Scientist: A helical tyrosine, hydrogen-bonded backbone to backbone with our nanobody, marks this site on a uracil DNA glycosylase superfamily protein from Gammaproteobacteria.

The target is: MGAKPIIQGSYKAKVLIIGQAPGLKAHQTCQPFNDPSGDRLRDWLGVSRIQFYNPELFAIMPMAFCYPGKGKSGDLPPPKICAPTWHSQVLATLSHVSLTLLIGQYAQKCYLTQYSSVTEMVKNADFSSQSHLPLPHPSPRNQIWLKKHDWFEKDSVPQLKTRVSTALSS

The starting nanobody is: QLQLVESGGGLVQAGGSMRLSCAASGFIDDYFMGWHRQAPGKQRELVAKIADEGSYYDDSVKGRFTISRDNTKNTVYLQMNSLKVEDTAVYYCAAQLFKKLDGGLYWGQGTQVTVSS

Predicted starting complex, target first:
Amino acid sequence: MGAKPIIQGSYKAKVLIIGQAPGLKAHQTCQPFNDPSGDRLRDWLGVSRIQFYNPELFAIMPMAFCYPGKGKSGDLPPPKICAPTWHSQVLATLSHVSLTLLIGQYAQKCYLTQYSSVTEMVKNADFSSQSHLPLPHPSPRNQIWLKKHDWFEKDSVPQLKTRVSTALSS
Amino acid sequence: QLQLVESGGGLVQAGGSMRLSCAASGFIDDYFMGWHRQAPGKQRELVAKIADEGSYYDDSVKGRFTISRDNTKNTVYLQMNSLKVEDTAVYYCAAQLFKKLDGGLYWGQGTQVTVSS
Repeated sequence: MGAKPIIQGSYKAKVLIIGQAPGLKAHQTCQPFNDPSGDRLRDWLGVSRIQFYNPELFAIMPMAFCYPGKGKSGDLPPPKICAPTWHSQVLATLSHVSLTLLIGQYAQKCYLTQYSSVTEMVKNADFSSQSHLPLPHPSPRNQIWLKKHDWFEKDSVPQLKTRVSTALSS
Repeated sequence: QLQLVESGGGLVQAGGSMRLSCAASGFIDDYFMGWHRQAPGKQRELVAKIADEGSYYDDSVKGRFTISRDNTKNTVYLQMNSLKVEDTAVYYCAAQLFKKLDGGLYWGQGTQVTVSS
């Protein structure tokens, strides 16, 4: 396993973002969310690029593609999205995080006690108080979902901005 | 329900060493394991945390304390060297499932460590 994931953070990070696997452009630039999805995410969080890419404020850990049954000859099974084994190492070093954001179904399914769907998780989350908040994917491809569930940007995002501001000031 | 029992605390002179143990009632392989401490009149603070690989230490103990785990014995250790009077506290073992980040921590009952001058 020689692949290097796109990751950002230091043990001082205040907010943790666990997202889906990076797109090709983010991988090529070595900056997670350096694309239109990141523009929307930063707008939701109420932060500038300088703040977002400051490892003493944000830790960013992507989910990854992985292959079950490695080392066997013959056809490879289809890849799946899973938590890389190095996630536990990074999580063990993060002691100052007060807010964790779980973007999309794979992060939510992997890391939360209960998972039903992104919509149900986001709808039922208490954005004013929960330390672990599910988010829909900020991709432009998710615009239909965002239009259908306009309560997210109207009601949830303002609370999220307050939570992020509080976490970064702690 | 994971239960944690600490042992190894007691009285030690400043500059000395002590090793704490935390025995778990079940598998710890999927848990972050940690040690916290609470001095009189202070809030409980994280001292050290360990996953399968990777560990964290509070700055006040870095270089003096070592956390380790033996998953075959479901046990976590805290080796404390060069002890100082300010290390005096009740030390608590804690566990959190890696894949349930919104889940609570399991706590032990604590073991007293007293460092005398």

Colleague: Every structure and binding effect here comes from computation rather than experiment. That tyrosine is the target's Tyr111. Numbering runs sequentially along each chain, without an antibody scheme, and the parent is always the best design so far.

Scientist: Take F32V+A51V+F98Y. The binder's Phe32 in CDR1 rests on target Ser88, Leu91 and Ala92, while Ala51 in CDR2 and Phe98 in CDR3 both meet Ser88. What would you expect this to do to binding?

Colleague: Probably weaken it, so the parent stays. No reliable pose emerges, and the three effects can't be separated.

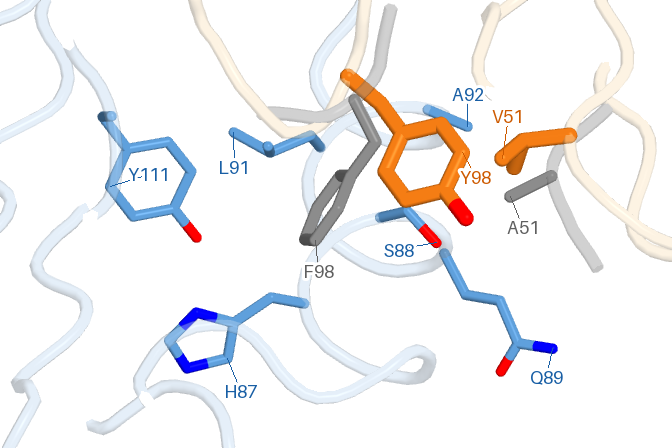
A51V and F98Y near target Ser88, Leu91 and Tyr111, with old side chains gray, new ones orange and target residues blue. Here and below, any dashes link polar atoms that lie close in one sampled model; the description keeps to bonds found in a majority of the models.

Scientist: In CDR2, Glu53 hydrogen-bonds to target Gln89. In CDR3, Phe98 touches target Ser88 and Lys99 touches Cys110. Would I regret ordering E53A+F98Y+K99I?

Colleague: Probably; predicted binding gets worse, and the pose is uncertain. Both designs share F98Y, so the added hydroxyl may fit poorly, but neither isolates it.

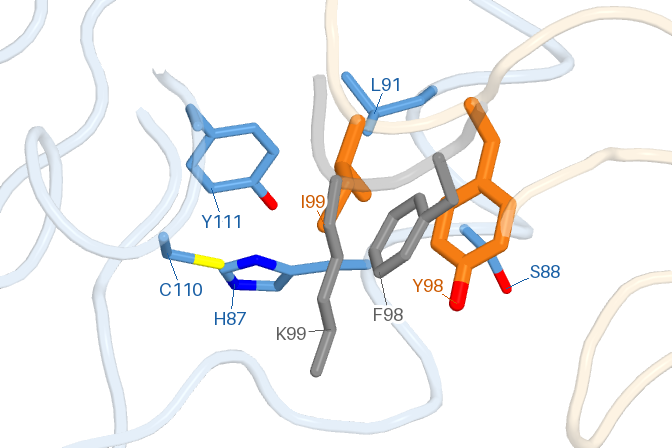
F98Y and K99I beside target Ser88, Cys110 and Tyr111.

Scientist: D52G+F98W+K99R changes those same CDR3 residues, plus Asp52 in CDR2, which has no steady target contact. Tighter or looser than the parent?

Colleague: Tighter, by prediction, and it becomes the parent. Trp98 spreads across target Thr85, His87, Ser88, Leu91 and Tyr111, Arg99 hydrogen-bonds to the Ala83 backbone, and Gly52 grazes Gln89. The binder's Lys100 gains bonds to the target backbone at Cys110 and Leu112, though its Lys49 loses hold of Ala92 and Leu94. The larger indole plausibly covers this helical surface better, but the gain belongs to the three mutations together.

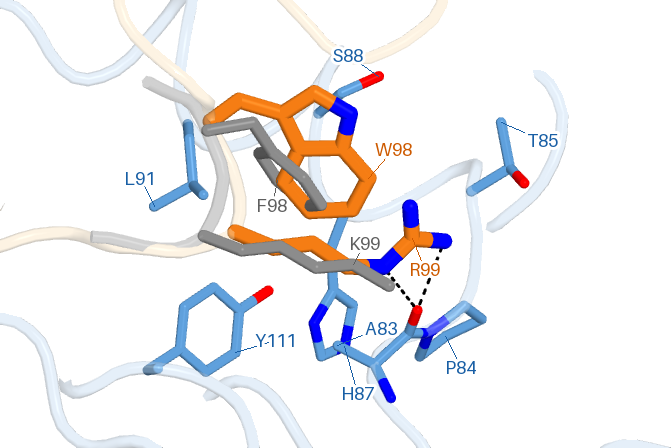
F98W and K99R with target Ala83, Thr85, His87 and Tyr111.

Scientist: Now Phe32 lies on target Ser88, Leu91 and Ala92, Ala51 meets Ala92, and Glu53 only brushes Gln89. Is F32I+A51G+E53G an improvement?

Colleague: Yes, a predicted improvement, and all three carry forward. Ile32 keeps target Leu91 and Ala92, while both glycines make little contact. The binder's Lys49 again reaches Ala92 and the backbones of Leu91 and Leu94. Smaller neighbours may let that lysine settle against the target.

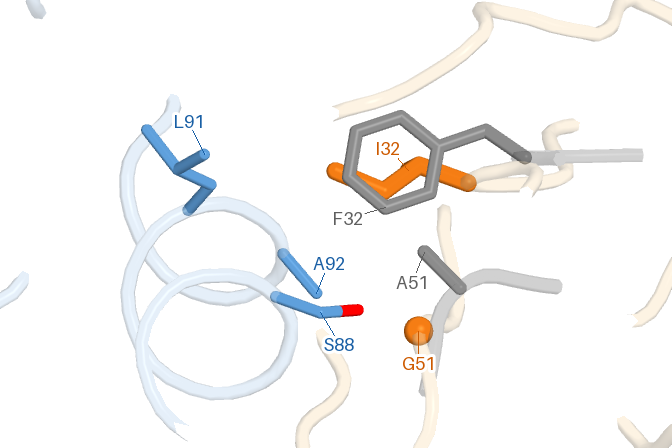
F32I and A51G facing target Ser88, Leu91 and Ala92.

Scientist: Gly51 only skims target Ser88 and Ala92. What should G51A alone do to binding, if anything?

Colleague: Probably strengthen it, making this the parent. Ala51 sits against target Ser88, although Ile32 loses Ala92. The methyl likely fills a small gap or steadies the backbone. So a favourable combination can contain a mutation that is better undone.

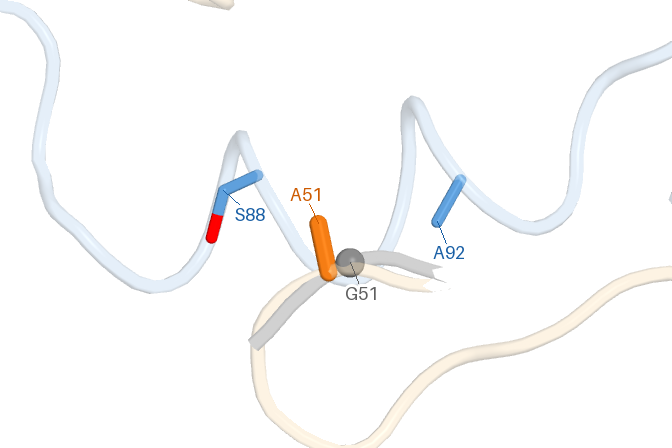
G51A next to target Ser88 and Ala92.

Scientist: Trp98 now covers target Ala83, Thr85, His87, Ser88, Leu91 and Tyr111. Is W98N an order I'd regret?

Colleague: Probably; computed binding is far worse, with no dependable pose. A small polar amide presumably can't replace the indole's broad packing surface. This single mutation shows how much the parent relies on the tryptophan.

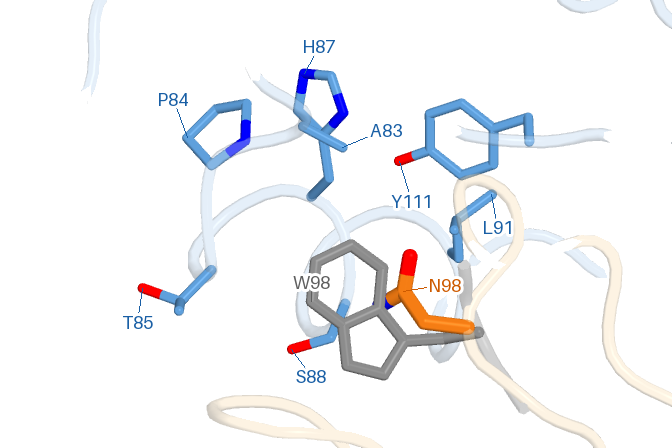
W98N, laid onto the parent's pose, among target Thr85, His87, Leu91 and Tyr111.

Scientist: Leu101 in CDR3 nestles against target Leu91, Tyr111 and His132, and its backbone hydrogen-bonds to the latter two. G53N+W98S+L101Y replaces it, that broadly packed tryptophan and the glycine near target Gln89. Tighter or looser?

Colleague: Much looser in the prediction, and the binder can't be placed with confidence. Losing the indole could be enough, so this says little about the other two mutations.

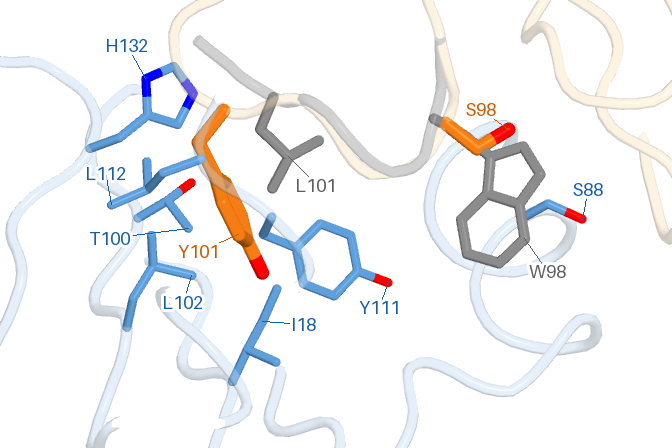
L101Y and W98S, laid onto the parent's pose, near target Ser88, Tyr111 and His132.

Scientist: L101G alone removes the side chain lying against target Leu91, Tyr111 and His132. Does it improve on the parent?

Colleague: No, it's predicted to be a large step backward, without a trustworthy pose. Glycine can make the same backbone bonds in principle, so I infer that leucine's packing, and perhaps its lower flexibility, holds this stretch in place.

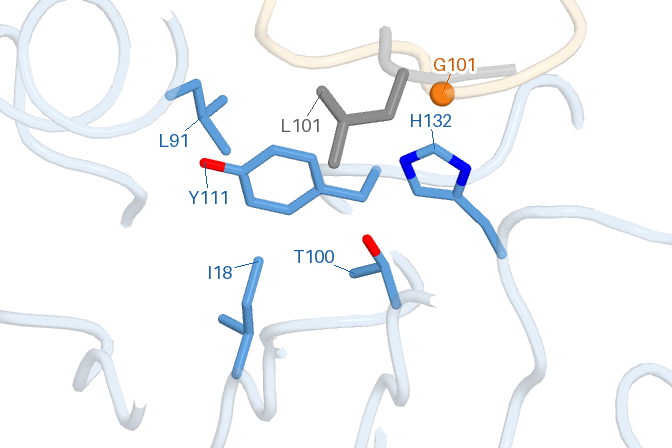
L101G with target Ile18, Leu91, Tyr111 and His132.

Scientist: Tyr56 in CDR2 lies on target Thr93 and hydrogen-bonds to Ser95. Asp102 in CDR3 touches target Leu112 and bonds to Thr113's side chain and backbone. What do you expect from Y56D+L101Y+D102A, which also replaces the leucine against Tyr111?

Colleague: Probably much weaker binding. There's no reliable structure to inspect, but alanine lacks the carboxylate for those Thr113 bonds, and aspartate lacks tyrosine's ring and reach. Any of the three could contribute.

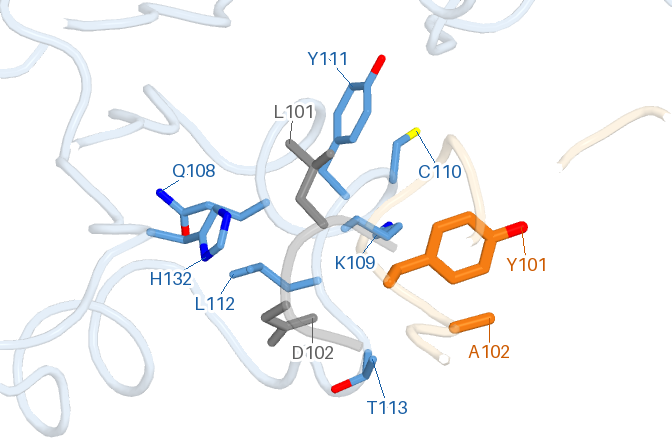
L101Y and D102A, laid onto the parent's pose, beside target Tyr111, Leu112, Thr113 and His132.

Scientist: Lys49 in CDR2 bonds to the target backbone at Leu91 and Leu94, Arg99 does so at Ala83, and Leu101 sits against Tyr111. Would I regret K49R+R99G+L101D?

Colleague: Probably; modelled binding falls sharply and the pose is unresolved. A carboxylate in leucine's largely nonpolar seat is likely costly, though the bulkier Arg49 or the missing side chain at 99 may also matter.

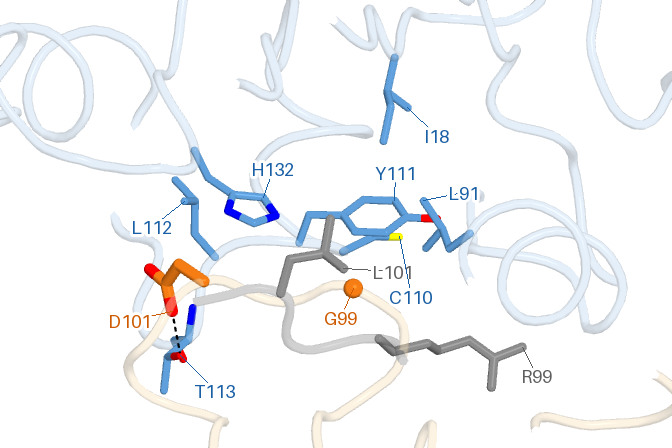
L101D and R99G near target Leu91, Cys110, Tyr111 and His132.

Scientist: Gly52 hardly reaches target Ser88, Tyr56 covers Thr93 and Ser95, and Leu101 keeps its seat by Tyr111. Is G52E+Y56H+L101V a tighter or looser binder?

Colleague: It's expected to be far looser, with no convincing pose. Valine stays hydrophobic and histidine aromatic, but both are shorter than what they replace, so reach may matter. The new charge at 52 is another possible cause.

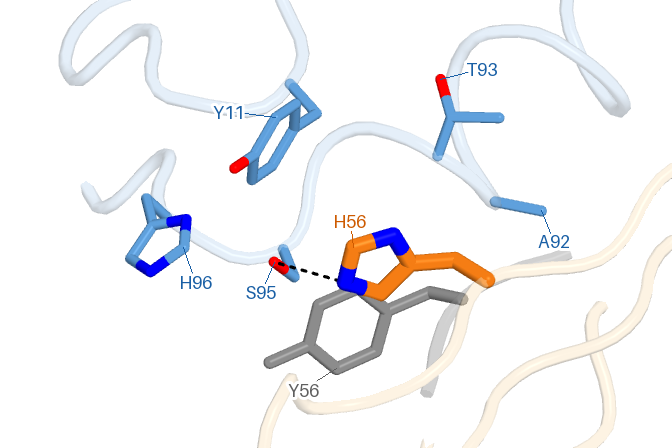
Y56H alongside target Thr93, Ser95 and His96.

Scientist: Ser55 in CDR2 just grazes target Ala92 and Thr93. Is S55A an improvement?

Colleague: No, it's predicted to be on par, and the parent keeps serine. Ala55 makes the same glancing contact, suggesting that the hydroxyl contributes little.

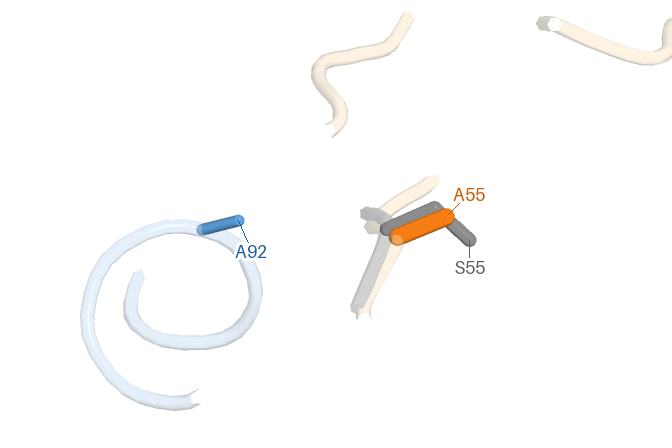
S55A near target Ala92.

Scientist: Ala51 rests on target Ser88. How would you expect A51S to affect binding?

Colleague: It probably weakens it. Ser51 still touches target Ser88 and adds a hydrogen bond to its backbone, and Ile32 regains Ala92, so the contacts don't explain the loss. Perhaps stripping water from the hydroxyl costs more than the bond repays.

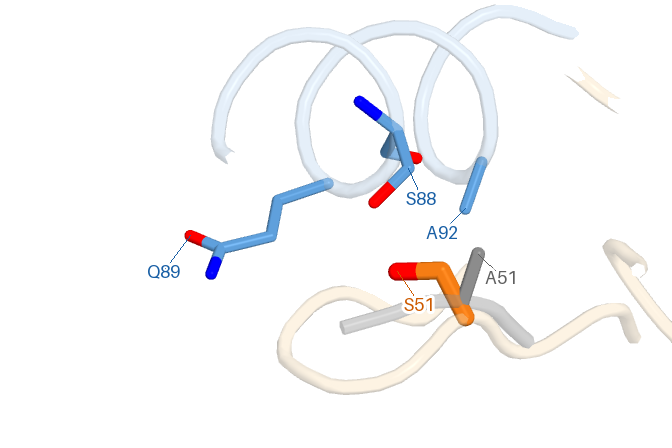
A51S beside target Ser88, Gln89 and Ala92.

Scientist: Gly54 in CDR2 skims target Gln89, Ala92 and Thr93. G54R+Y56V+L101Y changes it along with the tyrosine bonded to Ser95 and the leucine bonded to Tyr111 and His132. Would I regret that one?

Colleague: Probably; predicted binding is far worse. Arg54 reaches target Gln89 and Thr93, but Val56 keeps only Thr93. Tyr101 retains leucine's packing partners and the Tyr111 bond while losing the His132 bond, and Lys49 loses its bond to target Leu94. The added packing apparently can't offset losses across both loops.

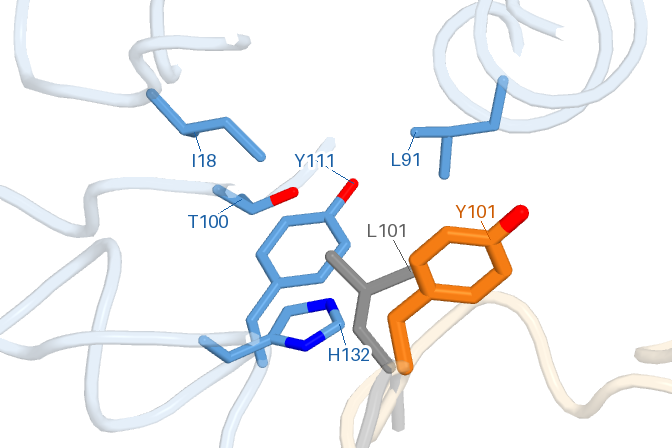
L101Y among target Ile18, Leu91, Tyr111 and His132.

Scientist: Lys49 touches target Ala92 as well as bonding to the Leu91 and Leu94 backbones. Is K49E alone tighter or looser?

Colleague: Far looser, as computed, and no pose is dependable. Lysine's ammonium suits backbone carbonyls at the end of a helix. Glutamate can't donate those hydrogen bonds and would likely be repelled there.

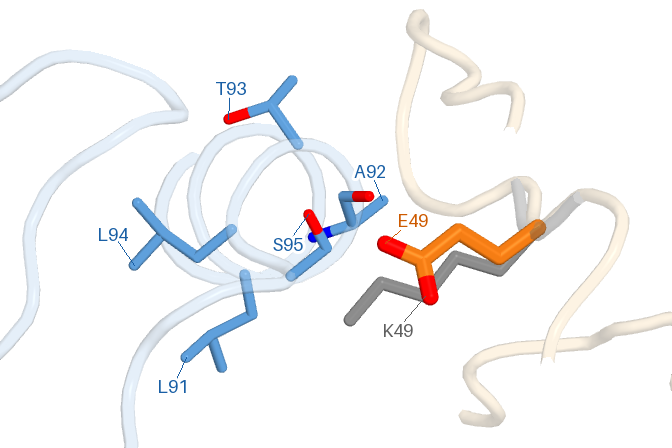
K49E, laid onto the parent's pose, facing target Leu91, Ala92 and Leu94.

Scientist: Ile32 touches target Leu91, Tyr56 lies over Thr93 and Ser95, and Trp98 spans the patch around His87. Does I32V+Y56A+W98L improve binding?

Colleague: No, the prediction is a big step backward, with the placement uncertain. All three replacements are nonpolar but smaller, which suggests that hydrophobicity is insufficient without the size and shape to match.

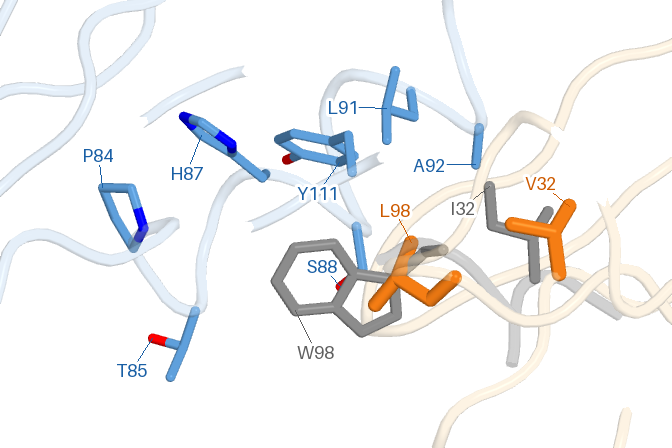
W98L and I32V with target His87, Ser88, Leu91 and Tyr111.

Scientist: Gly53 makes only faint contact with target Gln89. What would G53A do, if anything?

Colleague: Probably strengthen binding, so it's kept. Ala53 still only brushes target Gln89, while Ile32 recovers Ala92. Direct contact explains little; alanine may restrain a glycine-rich loop. Ala53 also appears in E53A+F98Y+K99I, but there it replaces a hydrogen-bonding glutamate alongside other mutations.

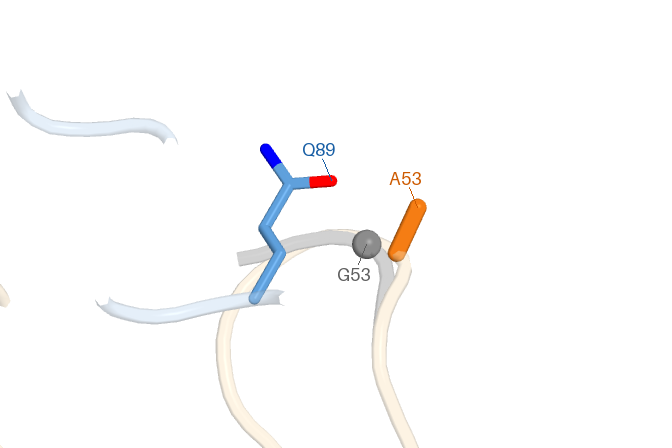
G53A next to target Gln89.

Scientist: Which design comes out best overall?

Colleague: That one, predicted to bind far better than the start. It carries F32I+D52G+E53A+F98W+K99R.

Its sequence is: QLQLVESGGGLVQAGGSMRLSCAASGFIDDYIMGWHRQAPGKQRELVAKIAGAGSYYDDSVKGRFTISRDNTKNTVYLQMNSLKVEDTAVYYCAAQLWRKLDGGLYWGQGTQVTVSS

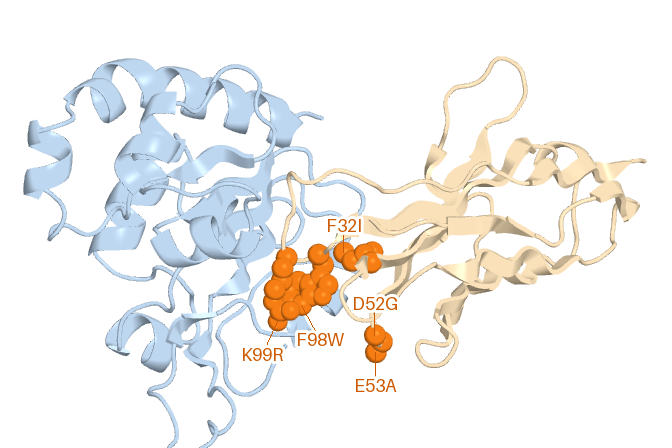
The whole final complex, with the target pale blue, the binder pale orange and side chains that differ from the start as orange spheres.

Scientist: So what does this target want from a binder?

Colleague: The predictions favor a broad aromatic, tryptophan, at binder position 98 and leucine at 101, both against target Leu91 and Tyr111, plus lysine at 49 donating to the target backbone around Leu94. Single mutations support all three. They also favor alanine over glycine or serine at 51, and over glycine at 53.

Around that core, the binder's Ile32 and Tyr56 supply aliphatic and aromatic packing, while Arg99, Lys100 and Asp102 hydrogen-bond to target Ala83, Leu112 and Thr113 respectively, though none is tested alone. The predictions argue against shrinking 98 or 101, reversing the charge at 49, and assuming that an extra hydrogen bond, like serine's at 51, must help.